# Designing a minibinder for a DUF4440 protein

The target is a DUF4440 domain-containing protein from Actinomycetes.

Target sequence: MLACDESFFGALLAADHDALGSILTHDFLIVDVMSGQVTGRDDLLAAVRSGELLFSEVAQYAGERSVRCRDRAAVVIGRTRMTMRFQGREATASSRYTHVYTRDGGRWRLMSAQRTPIAP

Starting binder: SELEEQLAIAAADPDLRPAYDQVRSFAEGLKETINSALRRHGIDERVRSYEEVPAFPASLLPDSEPARLSRIGHQFGFGIARANLRRAVARRRQ

The two are predicted to dock like this:
Amino acid sequence: MLACDESFFGALLAADHDALGSILTHDFLIVDVMSGQVTGRDDLLAAVRSGELLFSEVAQYAGERSVRCRDRAAVVIGRTRMTMRFQGREATASSRYTHVYTRDGGRWRLMSAQRTPIAP
Amino acid sequence: SELEEQLAIAAADPDLRPAYDQVRSFAEGLKETINSALRRHGIDERVRSYEEVPAFPASLLPDSEPARLSRIGHQFGFGIARANLRRAVARRRQ
């Protein structure tokens, strides 16, 4: 399960939209940190595929990660520092995140994500 | 708005300039992306200032609009920039 969470961040860093698509559920949603805007799986994948959403840095903090598992569901709360690049612009944020995974066919897939900004 | 207030504080403080510049850069890019799409589709509505961006109704643009993906990327960057500005202003006030 933690390996799937690490693979998600790795796929973002590598801009590997195929790997990312294999991790996300078909009904995946992510909530934007400030606007509350909701972005679906296909839109997120398309933005990565097109190069409109790129990450130049993804730092994970394994010692600050907690996991709660119940049968076919898991909740991961962790911390990251991420730098995104968009059309020549960069922004770096430290965040506390919640990831909700579901298990289907022996595989963990990410169903929902949300981030709260935190101090570095 | 809180954003307008924080930008005004940051504009007057050289130590906050990097946070100010980052928000303005993403906000102006997002405004231009929206207005270009509106013009392309013959819609006579415009975002007049970047403060209007958070309230802009996405339903005015079709789901197939190519600039929609650019707007998604700008939204993520704009959110990060706003969070950094809020934190920088808060630290300045202590």
């Amino acid at each position: 399960m933690l390996a799937c969470d690490e693979s998600f961040f790795g796929a973002l860093l590598a801009a590997d939209h195929d790997a990312l698509g294999s991790i996300l559920t078909h009904d995946f949603l992510i909530v934007d940190v400030m606007s509350g805007q909701v972005t679906g799986r296909d839109d997120l994948l398309a933005a990565v595929r097109s190069g409109e959403l790129l990450f130049s840095e993804v730092a994970q903090y394994a010692g600050e990660r907690s996991v709660r598992c119940r049968d076919r569901a898991a909740v991961v709360i962790g911390r990251t520092r991420m730098t995104m690049r968009f059309q020549g612009r960069e922004a770096t944020a430290s965040s506390r995140y919640t990831h909700v995974y579901t298990r289907d066919g022996g595989r963990w897939r990410l169903m929902s994500a949300q981030r709260t900004p935190i101090a570095p | 708005s809180e954003l307008e207030e924080q930008l005004a504080i940051a504009a007057a403080d050289p130590d906050l300039r990097p946070a100010y510049d980052q928000v303005r850069s993403f906000a102006e890019g997002l405004k231009e992306t929206i207005n270009s799409a509106l013009r392309r589709h013959g819609i006579d509505e415009r975002v007049r200032s970047y403060e209007e961006v958070p309230a802009f109704p996405a339903s005015l643009l079709p789901d197939s609009e190519p600039a929609r993906l650019s707007r998604i990327g700008h939204q993520f960057g704009f959110g990060i920039a706003r969070a950094n500005l809020r934190r920088a202003v808060a630290r300045r006030r202590q």

Every structure and binding effect described here comes from a computer model's predictions, not from measurement.

## F76T+I80P

How does the starting design, the first parent, respond to F76T+I80P? The mutant scores far below it and has no reliable pose. In the parent's helix 4, F76 rests on the target's L53 and M84, and I80 on M84, A91 and A93. Threonine probably covers less of this hydrophobic surface, and proline may distort the helix.

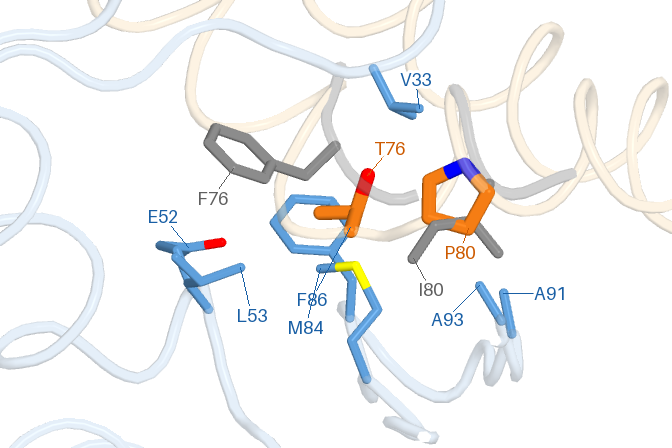
F76T+I80P laid onto the parent's pose near target L53, M84 and A91, with old side chains gray, new ones orange and target residues blue. Dashes in these pictures mark polar contacts in a single prediction; the description keeps to bonds found in a majority of the models.

## N84L+R87Y

What comes of N84L+R87Y, further along helix 4? Predicted affinity is lower, and the model cannot place the mutant confidently. The parent's N84 hydrogen-bonds to the backbone of target T92, while R87 touches target A119. Leucine's side chain cannot make that bond, which may explain the drop.

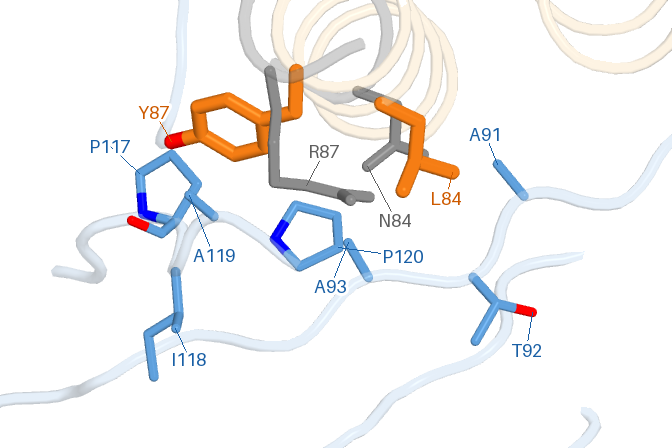
N84L+R87Y beside target T92, P117 and A119.

## F26M+I80Y

And F26M+I80Y? The pair is predicted to be about neutral, so the parent stays. In helix 2, M26 keeps phenylalanine's contacts with target R89, E90 and A91 and adds F86. Y80 leaves target M84 but reaches V33, F55 and M82 and hydrogen-bonds to R115. The binder's N84 loses its backbone hydrogen bond, so gains and losses may cancel.

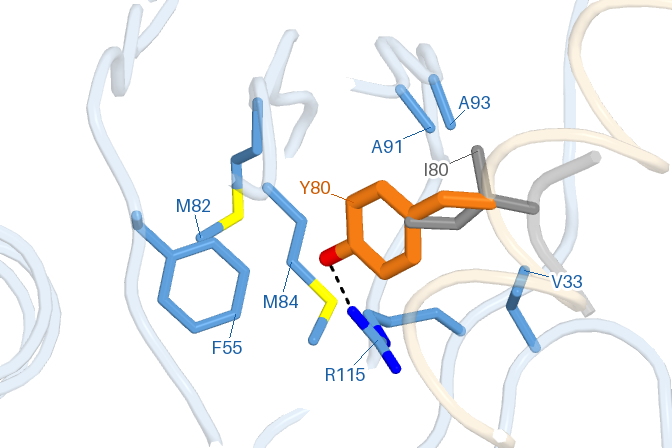
I80Y among target V33, F55, M82 and R115.

## F76E+A83S

How does F76E+A83S compare? By the model, it is less likely to bind, and its pose is uncertain. Both replacements put polar groups where the parent meets hydrophobic target residues: L53 and M84 for F76, M34 and P117 for A83. Burying glutamate's charge is probably costly.

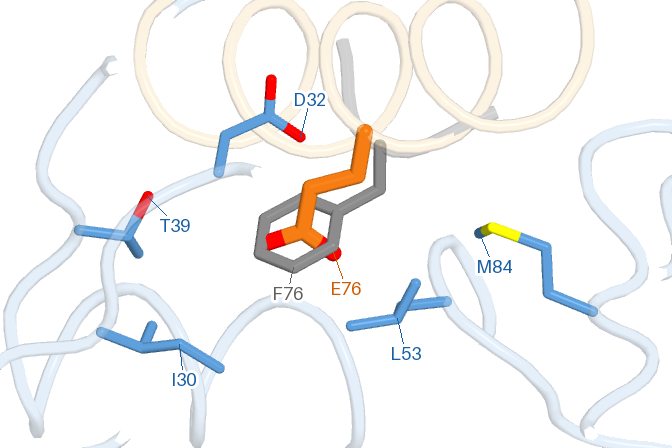
F76E laid onto the parent's pose near target I30, L53 and M84.

## L69K+G79R

What is the effect of L69K+G79R in helix 4? It ranks worse, with no dependable pose. The parent's L69 lies against target A46, and G79 only grazes target D32, V33 and M34. Lysine may suit the nonpolar contact poorly, and arginine may lack room where glycine sat.

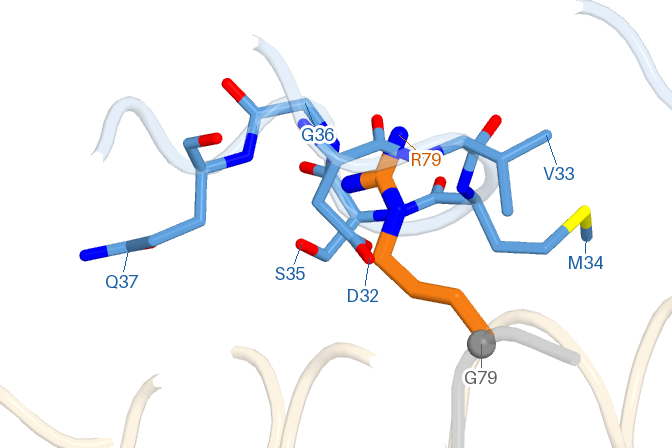
G79R laid onto the parent's pose beside target D32, V33 and M34.

## L69F+R87F

What happens with L69F+R87F? Predicted affinity is higher, and this mutant becomes the parent. F69 touches target A46, as leucine did. Where arginine met only target A119, F87 spreads across P117, I118 and A119. An aromatic ring plausibly suits this nonpolar stretch, although the two replacements are not tested separately.

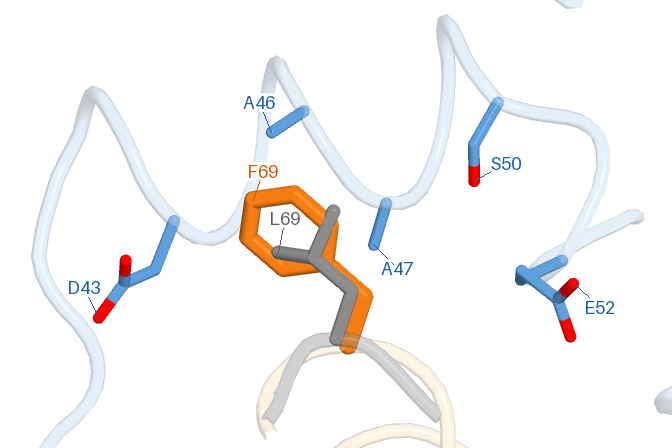
L69F near target D43, A46 and A47.

## F26Y+R86V

Where does F26Y+R86V land? It scores below the parent. Y26 keeps target R89 and A91 and gains F86, but gives up M84 and E90. In helix 4, the shorter V86 loses arginine's contact with target M34 and finds no steady partner. Either change could be responsible.

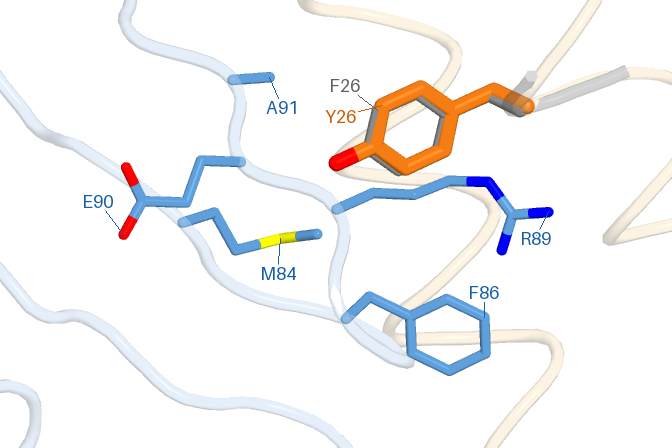
F26Y near target F86, R89 and A91.

## F76A+F87P

What does the model make of F76A+F87P? The pair is predicted to be strongly deleterious, and no convincing pose emerges. It removes the binder rings that cover target L53 and the stretch from P117 to A119. Alanine probably leaves a gap, and proline may disrupt helix 4.

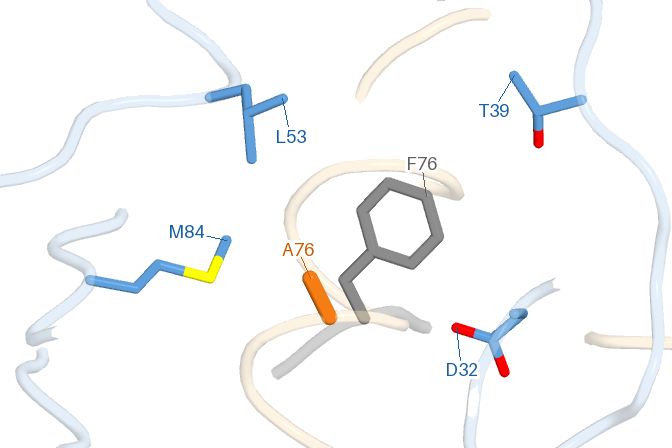
F76A near target D32, L53 and M84.

## F69L+H74S

How does F69L+H74S fare? It ranks better and is the new parent. The restored L69 touches target D43 and A47 as well as A46. In the same helix, S74 keeps histidine's contact with target F86 but drops Q87 and the hydrogen bond to R89. The smaller side chains may let the helix settle differently, but the contacts do not clearly explain the gain.

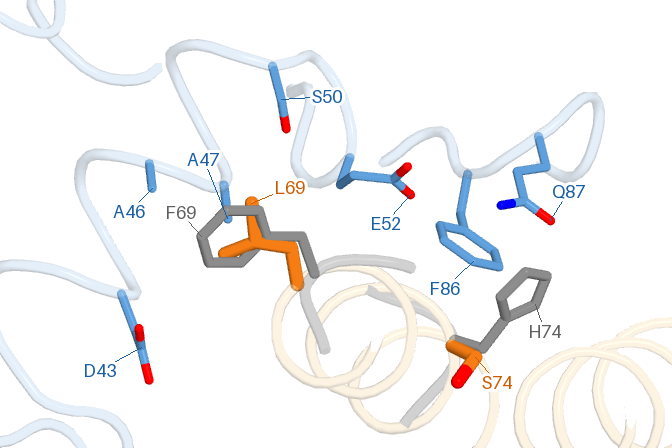
F69L+H74S near target D43, A46, A47 and F86.

## F26R+R68M

What follows from F26R+R68M? By the model, the mutant is far less likely to bind, and its placement is unresolved. The parent's F26 lies along target R89, E90 and A91, where a new arginine might be repelled by R89. In helix 4, methionine cannot keep R68's salt bridge to target D43.

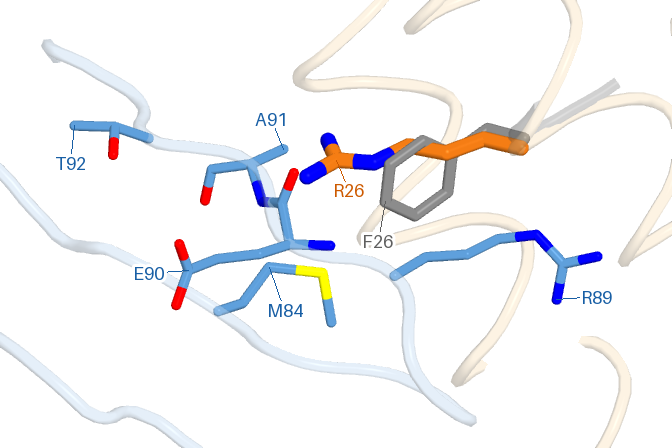
F26R laid onto the parent's pose near target R89, E90 and A91.

## F26I+F76L

And what of F26I+F76L? It scores far below the parent. I26 touches target F86 and R89 but loses E90 and A91, while L76 trades target D32 and L53 for M84. The binder's R68 also loses its salt bridge. Hydrophobicity alone seems insufficient, and size or shape probably matters at one or both positions.

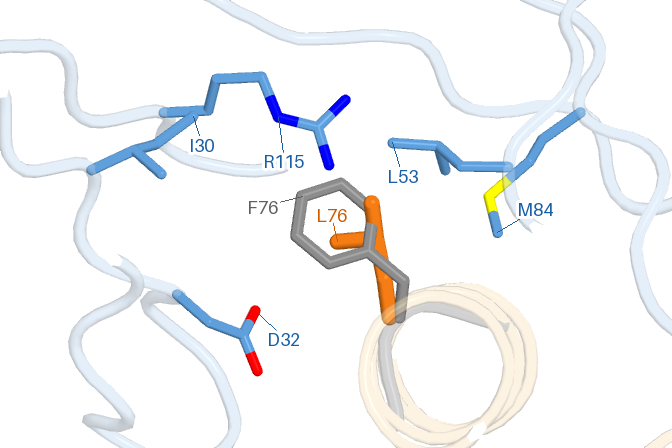
F76L near target D32, L53 and M84.

## Q22R+S70V

How does Q22R+S70V compare with the parent? It is predicted to be beneficial and is carried forward. In helix 2, R22 keeps glutamine's hydrogen bond to the backbone of target E90 and its contact with A91. V70, in helix 4, has no lasting target contact, and serine had hardly any.

The differences lie elsewhere. Binder L30 now meets target F86, and binder T33 hydrogen-bonds to target Q87. These gains may outweigh the loss of R68's salt bridge to target D43 and the approach of binder E65 to the like-charged target E52.

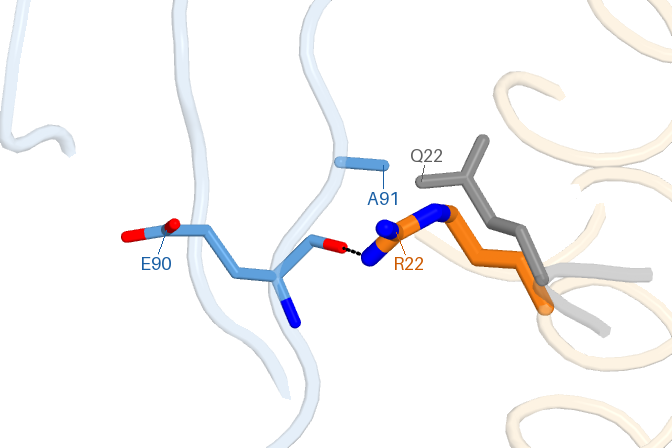
Q22R beside target E90 and A91.

## T33H+R86Y

What does T33H+R86Y do? Predicted affinity is much lower. In helix 2, H33 leans on target F86 instead of hydrogen-bonding to Q87, and Y86 loses arginine's contact with target M34. Those losses may matter more than the salt bridge that binder R68 regains with target D43.

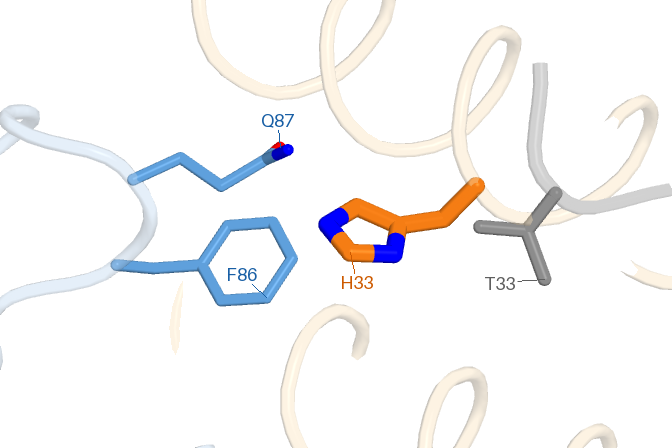
T33H beside target F86 and Q87.

## L69P+A83G

How does L69P+A83G rank? It ranks far worse, and the model settles on no pose. In this parent, L69 touches target E52 and F86, and A83 touches target M34 and P117. Proline and glycine both tend to destabilize helices, so helix 4 may lose its shape along with these contacts.

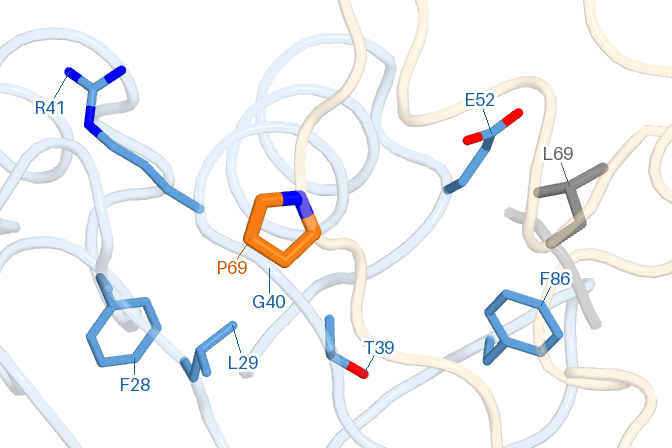
L69P laid onto the parent's pose near target E52 and F86.

## F26N+Q75I

What results from F26N+Q75I? The pair is predicted to be strongly deleterious. N26 hydrogen-bonds to target R89 but leaves E90 and A91, and the binder's S25 loses its own bonds to R89. In helix 4, I75 still touches target D32 and T39 but lacks glutamine's hydrogen bond to T39. The new bond apparently cannot repay these losses.

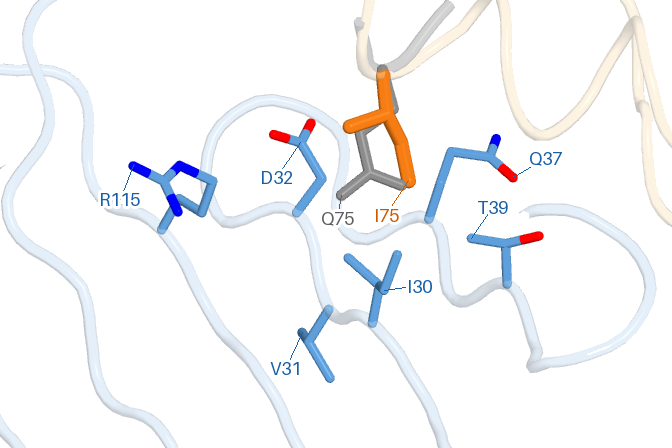
Q75I near target D32 and T39.

## G29I+L69R

What about G29I+L69R? By the model, this mutant is much less likely to bind. I29 presses on target Q87 and R89, which glycine scarcely reached, while binder S25 and T33 each lose a hydrogen bond to these residues. R69 forms a salt bridge with target E52 but leaves F86. The added bulk may push helix 2 out of position.

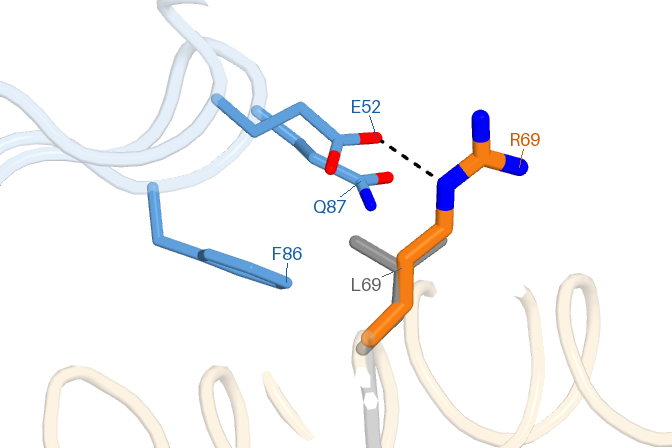
L69R near target E52, F86 and Q87.

## The resulting design

The best design is the Q22R+S70V mutant, which carries Q22R+S70V+H74S+R87F relative to the start. It scores far above the starting design, and its predicted interface is confident.

Final binder: SELEEQLAIAAADPDLRPAYDRVRSFAEGLKETINSALRRHGIDERVRSYEEVPAFPASLLPDSEPARLVRIGSQFGFGIARANLRFAVARRRQ

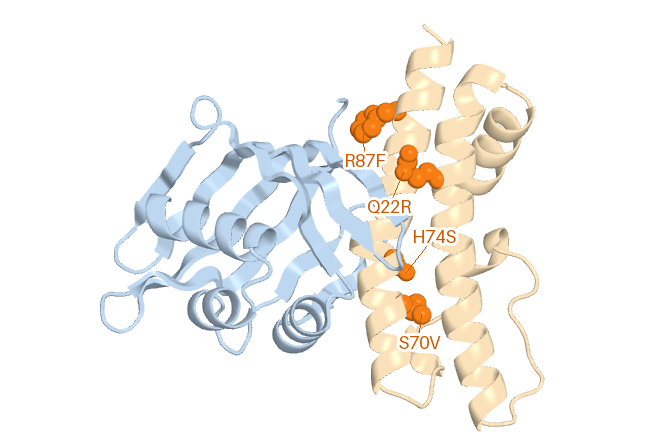
The final complex, with the target pale blue, the binder pale orange and side chains that differ from the start as orange spheres.

## What the predictions favor

The replacements all come in pairs, so preferences at single positions are inferences. In binder helix 4, the predictions favor a hydrophobic face: F76 against target I30, L44, L53 and M84, a large residue at 80 over target A91 and A93, small A83 against target M34 and P117, and F87 along target P117 to A119. Binder I72 and a nonpolar residue at 69 extend this face toward target F86.

In helix 2, they favor phenylalanine, or perhaps methionine, at 26 along target R89 to A91, with glycine at 29. The best design also pairs binder R22 with target E90, S25 with R89, T33 with Q87, Q75 with T39 and N84 with T92 through hydrogen bonds. Its R68 and R71 form salt bridges with target E52 and D43, and its R86 rests on target M34.

The predictions argue against proline in helix 4, smaller or polar residues at 76, and positive charge at 26 or 69. A new hydrogen bond or salt bridge does not guarantee higher predicted affinity when existing contacts are lost.